Scientist: An arginine stands out on this target, an EthD domain-containing protein from Bacillales. It sits on a helix, a charged side chain among mostly greasy neighbours. I want to know what a nanobody needs in order to bind there.
The target's sequence: MAKLIVIYEKPKDVEGFEKHYFGIHMPLARKFPKLTGASALRVVSAQNTDREPYLVVEAEFGSADDLRAALASAEGQAVTEDVANLIPFLHRPPVILIAE
The starting nanobody: QVQLVESGGGLVQAGGSLKVSCAASGRTTSFYALAWFRQAPGKEREFVSGINWDGSTYYADSVKGRFTISRDNTKNTVSLQMDSLKPEDTAVYYCAAHLIFYLLRYGETGGPYWGQGTQVTVSS

Here is the predicted structure of the unmutated complex.
């Protein structure tokens, strides 16, 4: 089991971020090949961090190899290219974690 | 879309120094991780060094202590200062970019964005 975890800080334009994320970015991410689970969780409390986390997104795969193949696929490239459309709403890049 | 253009390759004697540079252009390139790869004749392309958007640096064991990567986000450039060059360092050096450093570091392709490469030749 492997997870791609993305932590977005509170956007400088919350309304613009949410419109694009849920309207365009999330539908693209649902097309990852071999995706076994996905969630988007609004952060309600954070401790011991100065990054002001806002949204935690998880994509689960059966293995690290499946995760890497998904990100390298045409579907994965579409997701990563679309990040350029989210960036104008953000202060800095999201935290990106790959975990097993 | 990101475009990458390398420069600064050439011929240098063993023990010498050379600096290669990569100019990046396109939307939001300052958020991309940038890396140098190299490919010697008859060998697979290999990771040399990388630098994340926050300035964190990474080096292959074979170049640690001899090569220094740096980036200038105001000019959107990444440079690799190569000191104490050996004939084994002879290769085409490629600049690569990815939003996800893990894939740049550990992905076979590096990409999705690559430069055209610049030749570095180290003579005995």
């Amino acid at each position: 089991m492997a997870k791609l975890i993305v932590i977005y800080e509170k956007p400088k334009d919350v309304e613009g971020f949410e419109k694009h994320y849920f309207g365009i970015h999330m539908p693209l991410a649902r097309k990852f090949p071999k995706l076994t689970g996905a969630s988007a969780l609004r952060v309600v409390s954070a401790q011991n961090t100065d990054r002001e986390p806002y949204l935690v997104v998880e994509a689960e795969f059966g293995s690290a190899d499946d995760l890497r193949a998904a990100l390298a696929s045409a579907e994965g490239q579409a997701v990563t290219e679309d990040v350029a459309n989210l960036i104008p709403f953000l202060h800095r890049p999201p935290v990106i974690l790959i975990a097993e | 879309q990101v475009q990458l253009v390398e420069s600064g390759g050439g011929l240098v004697q063993a023990g010498g120094s050379l600096k290669v540079s990569c100019a990046a252009s396109g939307r939001t390139t300052s958020f991309y991780a940038l890396a140098w790869f190299r490919q010697a004749p008859g060998k697979e392309r290999e990771f040399v060094s990388g630098i994340n958007w926050d300035g964190s640096t990474y080096y292959a064991d074979s170049v640690k202590g001899r090569f220094t990567i740096s980036r200038d986000n105001t000019k959107n450039t990444v440079s690799l200062q190569m000191d104490s060059l050996k004939p084994e360092d002879t290769a085409v050096y490629y600049c690569a970019a990815h939003l996800i450093f893990y894939l740049l570091r550990y992905g076979e392709t590096g990409g999705p964005y690559w430069g055209q490469g610049t030749q570095v030749t180290v003579s005995s």

Colleague: That arginine is the target's R68. Around it lie L71, A72, V83 and A84 on helices, I96 and I98 on strands, and P93 in a loop. E81 adds a negative charge. All the structures and binding outcomes we discuss come from a prediction model, not from a laboratory test, so whether any of these designs really binds is unknown.

Scientist: Take the binder's W53 in CDR2, which lies on the target's R92 and P93, and I100 in CDR3, set between L71 and I96. Is predicted binding worse or better with W53L+I100T?

Colleague: Worse, so the start remains the working design. The model finds no dependable placement for either new side chain. Threonine is smaller and more polar than isoleucine, which probably suits greasy L71 and I96 less well, but the pair can't be separated.

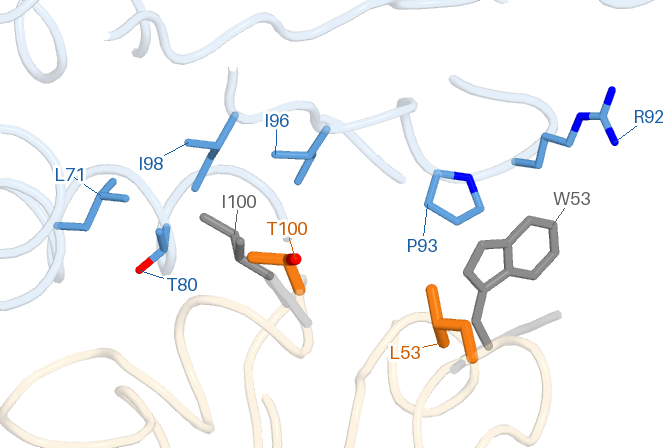
W53L+I100T near the target's L71, I96, R92 and P93, with the old side chains gray, the new ones orange and the target's residues blue. In every panel, a dashed line is a polar contact in that particular model; the text counts only contacts that most of the models share.

Scientist: Next, two more CDR3 positions. H98 only grazes T80, while L103 rests on L71. Would H98F+L103R be a gain or a loss for binding?

Colleague: A loss, in the model's estimate, and neither change is kept. The new contacts can't be read with confidence. A likely problem is arginine's charge where leucine meets another leucine.

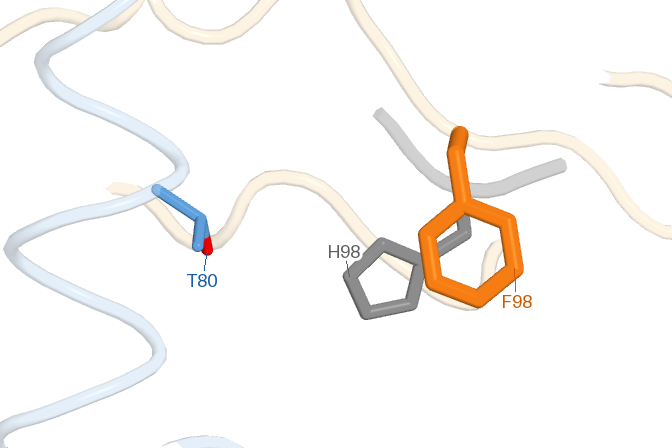
H98F beside the target's T80, with the variant laid onto the earlier design's pose.

Scientist: Now T28 in CDR1, which touches I87, together with L103 again. Is the T28V+L103D variant expected to bind worse than the working design?

Colleague: Yes, worse, and the working design stays as it is. The predicted pose is too uncertain to show what V28 or D103 touches. Aspartate brings a charge to greasy L71, a plausible cost. T28V may matter too.

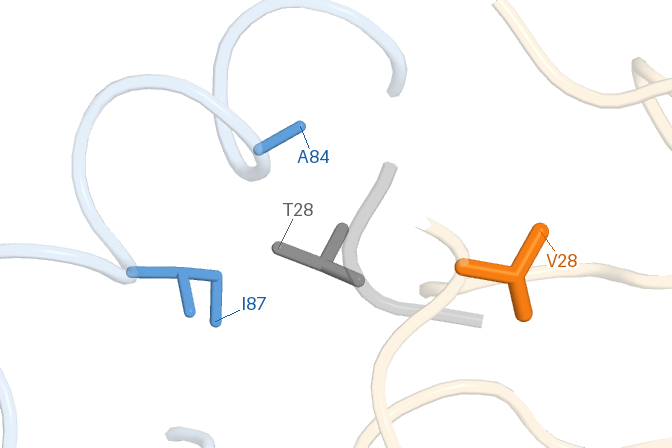
T28V near the target's A84 and I87.

Scientist: Staying in CDR1, R27 hydrogen-bonds to N85, and F31 lies against I87, R92 and P93. What is the expected affinity change for R27Q+F31E?

Colleague: A decrease, so both original residues stay. No trustworthy contacts replace the old ones. Glutamate gives up a greasy aromatic ring beside I87 and P93 for a negative charge, which probably hurts.

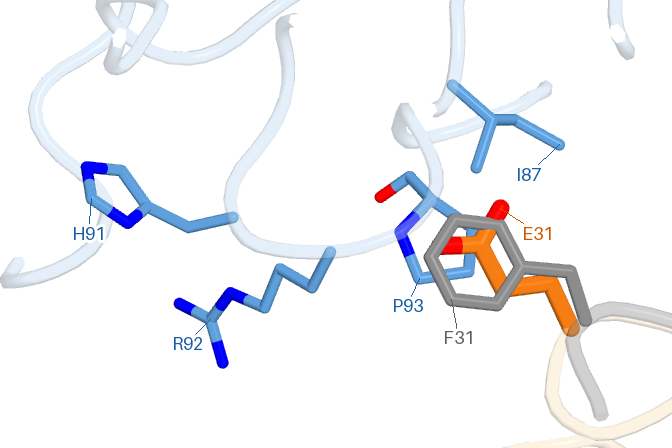
F31E near the target's I87, R92 and P93, with the variant laid onto the earlier design's pose.

Scientist: Back to CDR3, where L99 covers V83 and Y113 just reaches E81. What's the predicted verdict on L99M+Y113F?

Colleague: Unfavourable, with weaker binding, and the step is dropped. The variant's pose is unreliable, so its contacts don't explain much. Phenylalanine does lack the hydroxyl that tyrosine could offer E81, which may contribute.

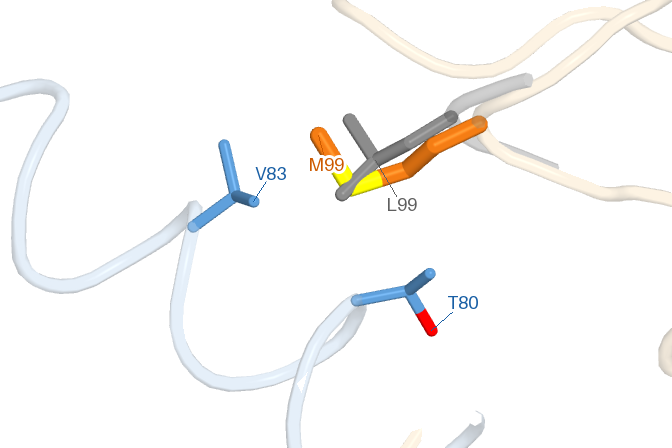
L99M near the target's T80 and V83.

Scientist: Consider F31 again, on I87, R92 and P93, with its CDR1 neighbour A33, which has no lasting contact with the target. Is binding predicted to be worse or better with F31Y+A33P?

Colleague: Better, and both changes enter the working design. Y31 still covers I87 and P93, while P33 touches nothing steadily. Elsewhere, T28 now meets A84, Y113 hydrogen-bonds to E81, and W53 lets go of R92. Tyrosine probably suits this spot by keeping the ring and adding a polar group, though A33P could share the credit.

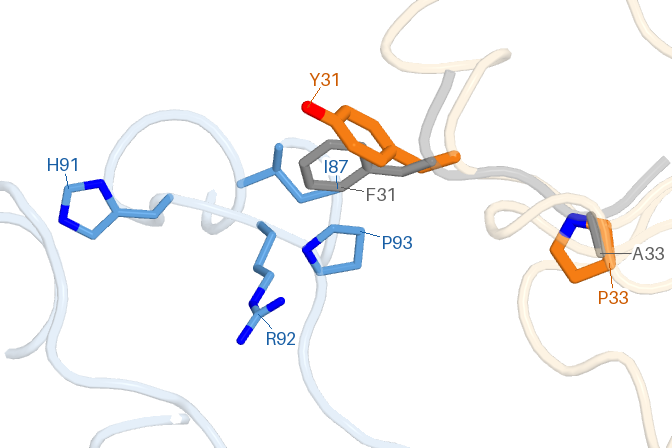
F31Y+A33P near the target's I87, R92 and P93.

Scientist: In that new working design, L99 touches T80 and V83, and L103 still rests on L71. Would L99V+L103F be a gain or a loss in predicted binding?

Colleague: A loss, and a large one, so both leucines stay. The model can't place the variant securely. Valine is shorter than leucine and phenylalanine bulkier, so a poorer fit at either position is plausible.

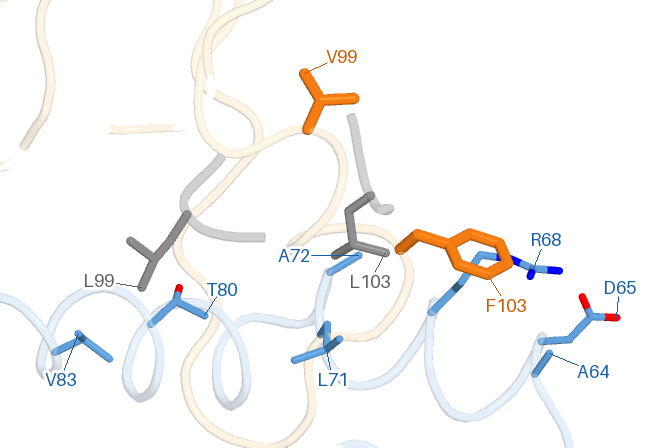
L99V+L103F near the target's L71, T80 and V83, with the variant laid onto the earlier design's pose.

Scientist: T57 in CDR2 and G110 in CDR3 both lack steady contact with the target. Is the T57A+G110K variant predicted to be worse at binding than the working design?

Colleague: No, it's better, and both changes are carried forward. A57 still touches nothing, and K110 only skims A72. The clearer gain is at Y106, which now lies on R68. A tyrosine ring beside an arginine is a favourable pairing and may explain the improvement, but the contacts don't show which change brings it about.

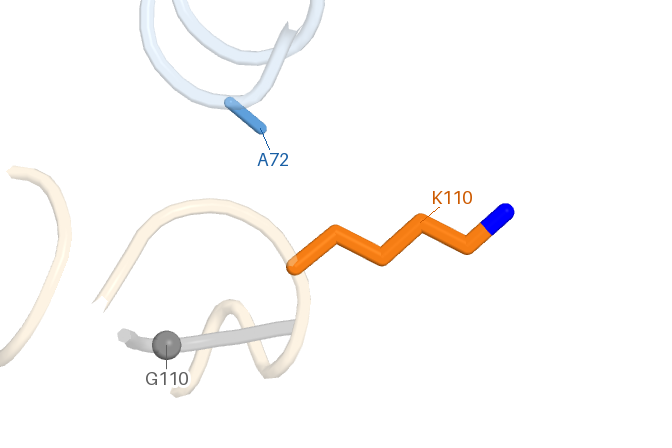
G110K near the target's A72, with the old binder laid onto the new pose.

Scientist: Then let's test that tyrosine. Y106 covers R68, and H98 brushes L71 and T80. What affinity change is expected for H98S+Y106G?

Colleague: A decrease, so neither is adopted. G106 hardly meets R68 and S98 loses its slight contact, while I100 picks up T80. Glycine has no side chain to lay on the arginine, the likeliest cost, though H98S is also in play.

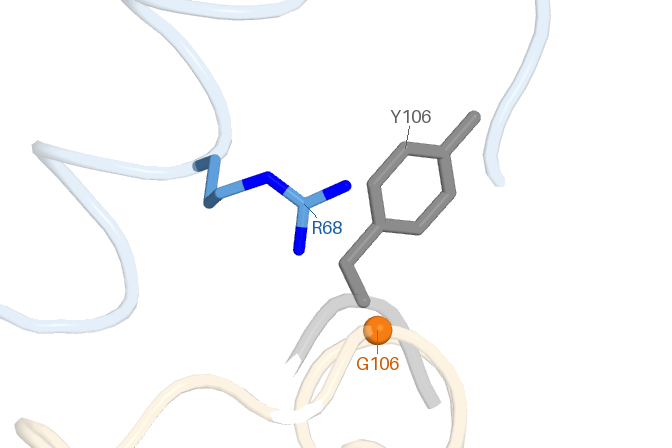
Y106G near the target's R68.

Scientist: Further along CDR3, E108 lies on A72, and G111 lightly touches A72 and Q77. What's the predicted verdict on E108Q+G111A?

Colleague: Unfavourable: binding weakens, and the working design is unchanged. Q108 and A111 hold no steady contact, and Y106 comes away from R68. Losing that ring-to-arginine contact fits the result, but either change could be behind it.

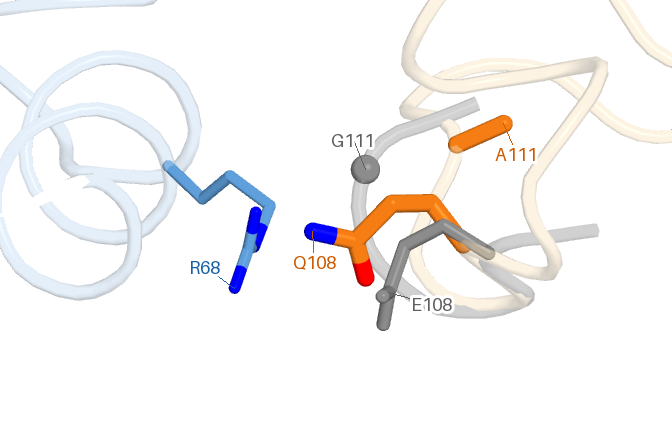
E108Q+G111A near the target's R68, with the old binder laid onto the new pose.

Scientist: Y31 now rests on P93, and Y106 on R68. Is binding predicted to be worse or better with Y31R+Y106K?

Colleague: Worse, so both tyrosines remain. The listed contacts survive, since R31 still reaches P93 and K106 still reaches R68, so contacts alone don't explain the drop. One likely cost is lysine's positive charge next to the arginine's.

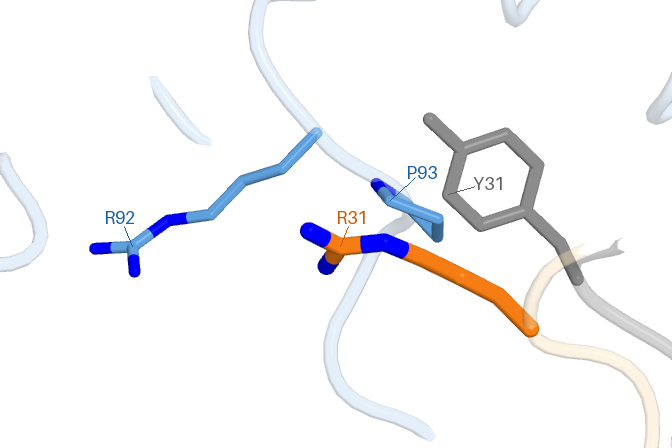
Y31R near the target's R92 and P93.

Scientist: What about T28, against A84, and L103, which now touches both R68 and L71? Would T28Y+L103Y be a gain or a loss, as modelled?

Colleague: A loss, and a heavy one. Neither change is kept, and the model gives no dependable view of the new contacts. Tyrosine is larger and more polar than leucine, so it may fit poorly against L71. T28Y could also contribute.

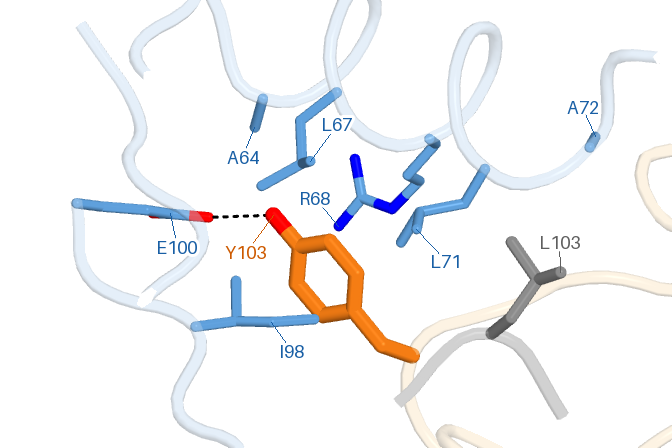
L103Y near the target's R68 and L71.

Scientist: R27 packs against A84 and hydrogen-bonds to N85, with T28 beside it on A84. Is the R27Y+T28I variant expected to bind worse than the working design?

Colleague: Yes, far worse, and it is set aside. Y27 turns up on E81 instead, I28 has no steady contact, and the whole pose shifts. The lost hydrogen bond to N85 probably matters, but with the pose moving, no single cause stands out.

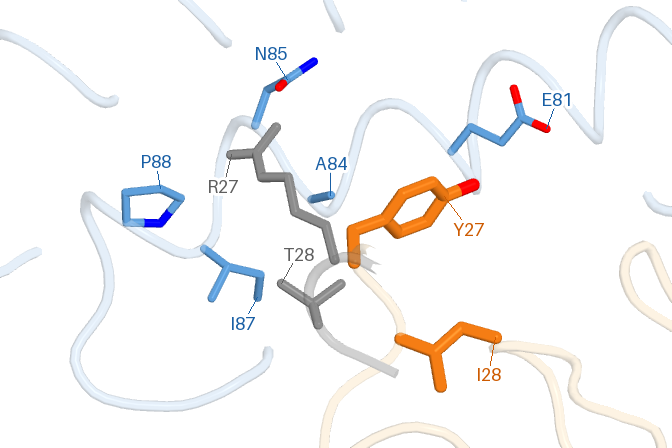
R27Y+T28I near the target's E81, A84, N85 and I87.

Scientist: Y102 in CDR3 hydrogen-bonds to R68 and packs on R68 and I98, while K110 skims A72. What change in affinity is expected for Y102F+K110E?

Colleague: A large decrease, so Y102 and K110 stay. F102 keeps I98 but loses R68 altogether, and E110 still only skims A72. Phenylalanine has no hydroxyl to bond with the arginine, the likeliest reason, although K110E also reverses a charge.

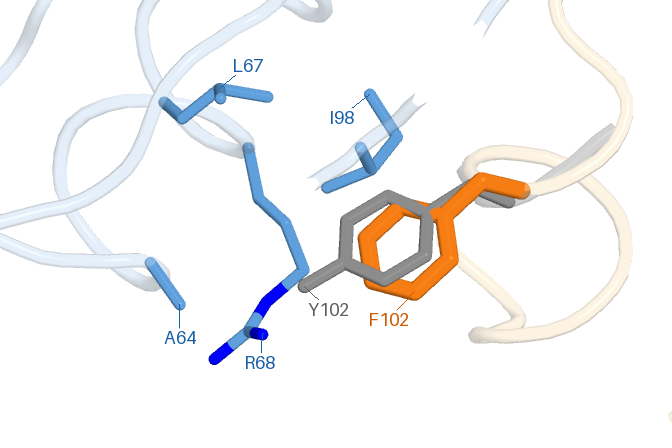
Y102F near the target's R68 and I98.

Scientist: L99 sits on T80 and V83, and Y113 hydrogen-bonds to E81. What's the modelled verdict on L99M+Y113M?

Colleague: Strongly unfavourable, with much weaker binding, and the working design holds. The new pose is too unsure to interpret. Methionine can't replace tyrosine's hydrogen bond to E81, a probable part of the loss.

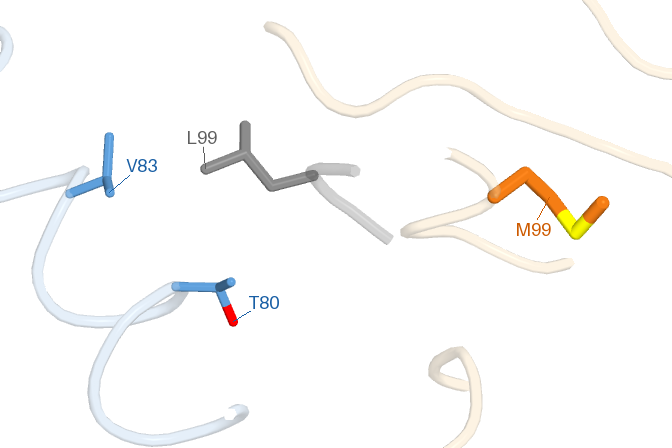
L99M near the target's T80 and V83, with the variant laid onto the earlier design's pose.

Scientist: Try R27 once more, on A84 and N85, now with Y32, a CDR1 residue that grazes T80 and E81. Is binding predicted to be worse or better with R27Y+Y32R?

Colleague: Much worse, so neither goes forward. Yet the contacts look respectable: Y27 packs on A84 and N85 and hydrogen-bonds to A84's backbone, and R32 forms a salt bridge with E81. They don't explain the result, and they show that a new salt bridge needn't bring a predicted gain.

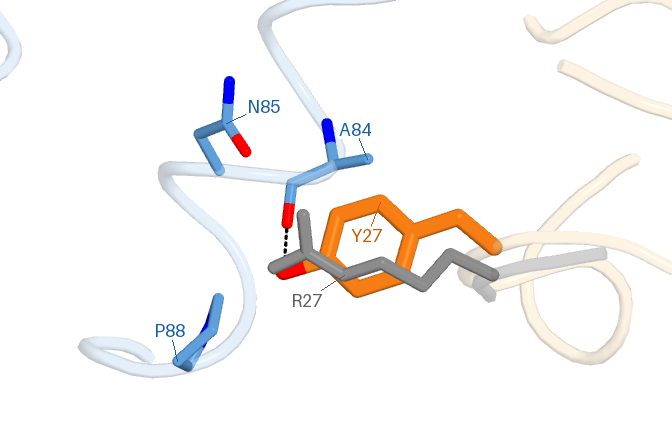
R27Y near the target's A84 and N85.

Scientist: And R27 with Y113, which hydrogen-bond to N85 and E81 respectively. Would R27E+Y113K be a gain or a loss in the predictions?

Colleague: A loss, again a large one, and both residues are retained. The variant's contacts can't be trusted. R27E reverses the charge in a region that includes the target's acidic E81, a plausible penalty, but Y113K may be just as responsible.

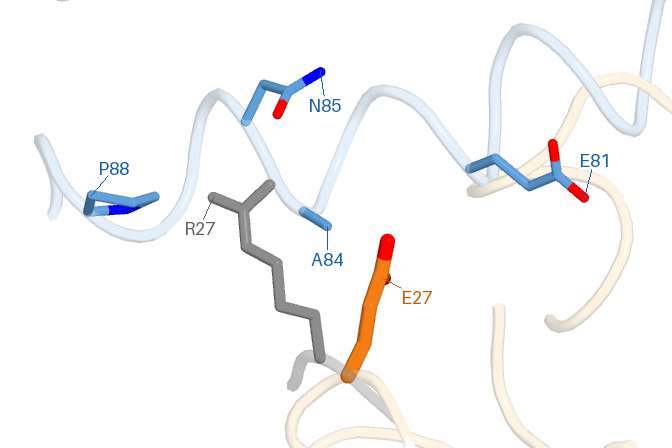
R27E near the target's E81, A84 and N85, with the variant laid onto the earlier design's pose.

Scientist: E108 rests on A72, and its neighbour T109 has no steady contact. Is the E108M+T109K variant predicted to bind worse than the working design?

Colleague: No, it's better, and both changes join the working design. M108 moves onto R68, K110 settles more firmly on A72, and K109 touches nothing steadily. Methionine's long, flexible side chain can probably lie along the arginine's, though T109K can't be ruled out as a contributor.

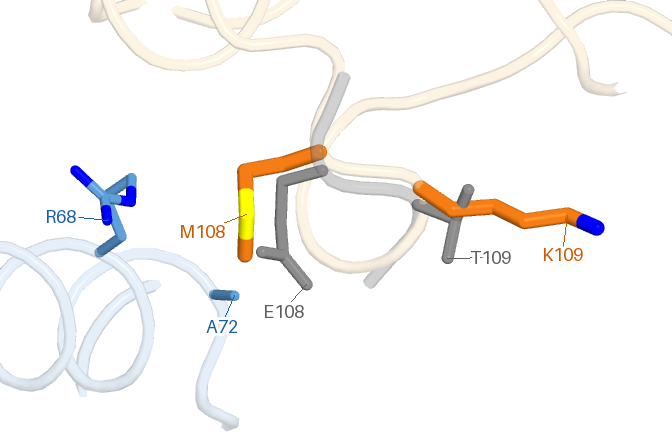
E108M+T109K near the target's R68 and A72.

Scientist: Last pair: L99, on T80 and V83, and K110, now on A72. What is the expected affinity change for L99P+K110F?

Colleague: A large decrease, so the working design stands. No reliable contacts emerge. Proline is rigid and lacks leucine's branched side chain, which may spoil the fit at V83, but K110F is untested alone.

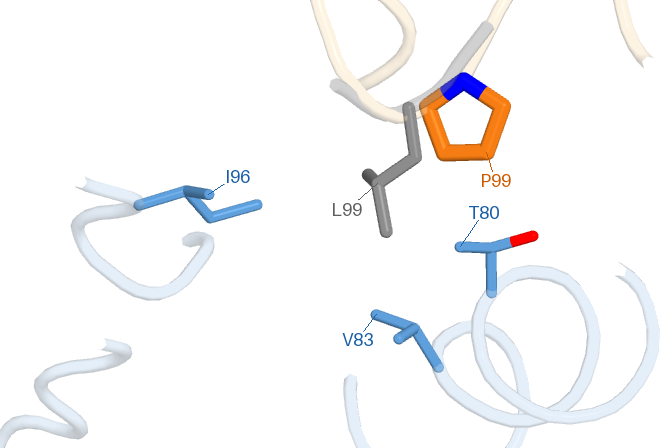
L99P near the target's T80, V83 and I96.

Scientist: So which design comes out on top?

Colleague: The one carrying F31Y+A33P+T57A+E108M+T109K+G110K, predicted to bind far better than the start.
Its sequence: QVQLVESGGGLVQAGGSLKVSCAASGRTTSYYPLAWFRQAPGKEREFVSGINWDGSAYYADSVKGRFTISRDNTKNTVSLQMDSLKPEDTAVYYCAAHLIFYLLRYGMKKGPYWGQGTQVTVSS

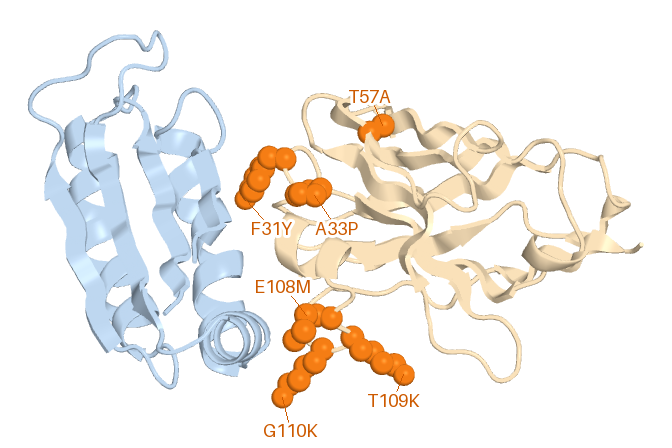
The whole final complex, with the target pale blue, the binder pale orange and the side chains that differ from the start shown as orange spheres.

Scientist: What does this target want from a binder, then?

Colleague: Above all, the predictions favor surrounding R68 with CDR3. Y102 and Y106 both pack on it and hydrogen-bond to it, and M108 lies against it. Keep a tyrosine at 102 and at 106: phenylalanine at the first, and glycine or lysine at the second, all come with losses.

Scientist: And the greasy patches?

Colleague: They call for well-fitted nonpolar side chains: L99 on T80 and V83, I100 on L71 and I96, L103 on R68 and L71. Every replacement tried at these positions accompanies a loss, even methionine or valine at 99, so greasiness alone isn't enough. Each was tested with a partner, though, so the blame is shared.

Scientist: What about the edges of the site?

Colleague: In CDR1, R27 suits A84 and N85, T28 meets A84, and an aromatic at 31 suits I87 and P93. Tyrosine there also hydrogen-bonds to A84's backbone. W53 adds cover on P93. In CDR3, Y113 hydrogen-bonds to Q77 and E81, and K110 rests on A72.

Scientist: And what should a designer avoid?

Colleague: Charges in place of L103 or the aromatic at 31, and swaps that cost Y102 or Y113 its hydroxyl. Don't trust a contact list alone, either: R27Y+Y32R gains a salt bridge and is still predicted to bind far worse. Since all the changes came in pairs, these are leanings to test one at a time, not settled rules.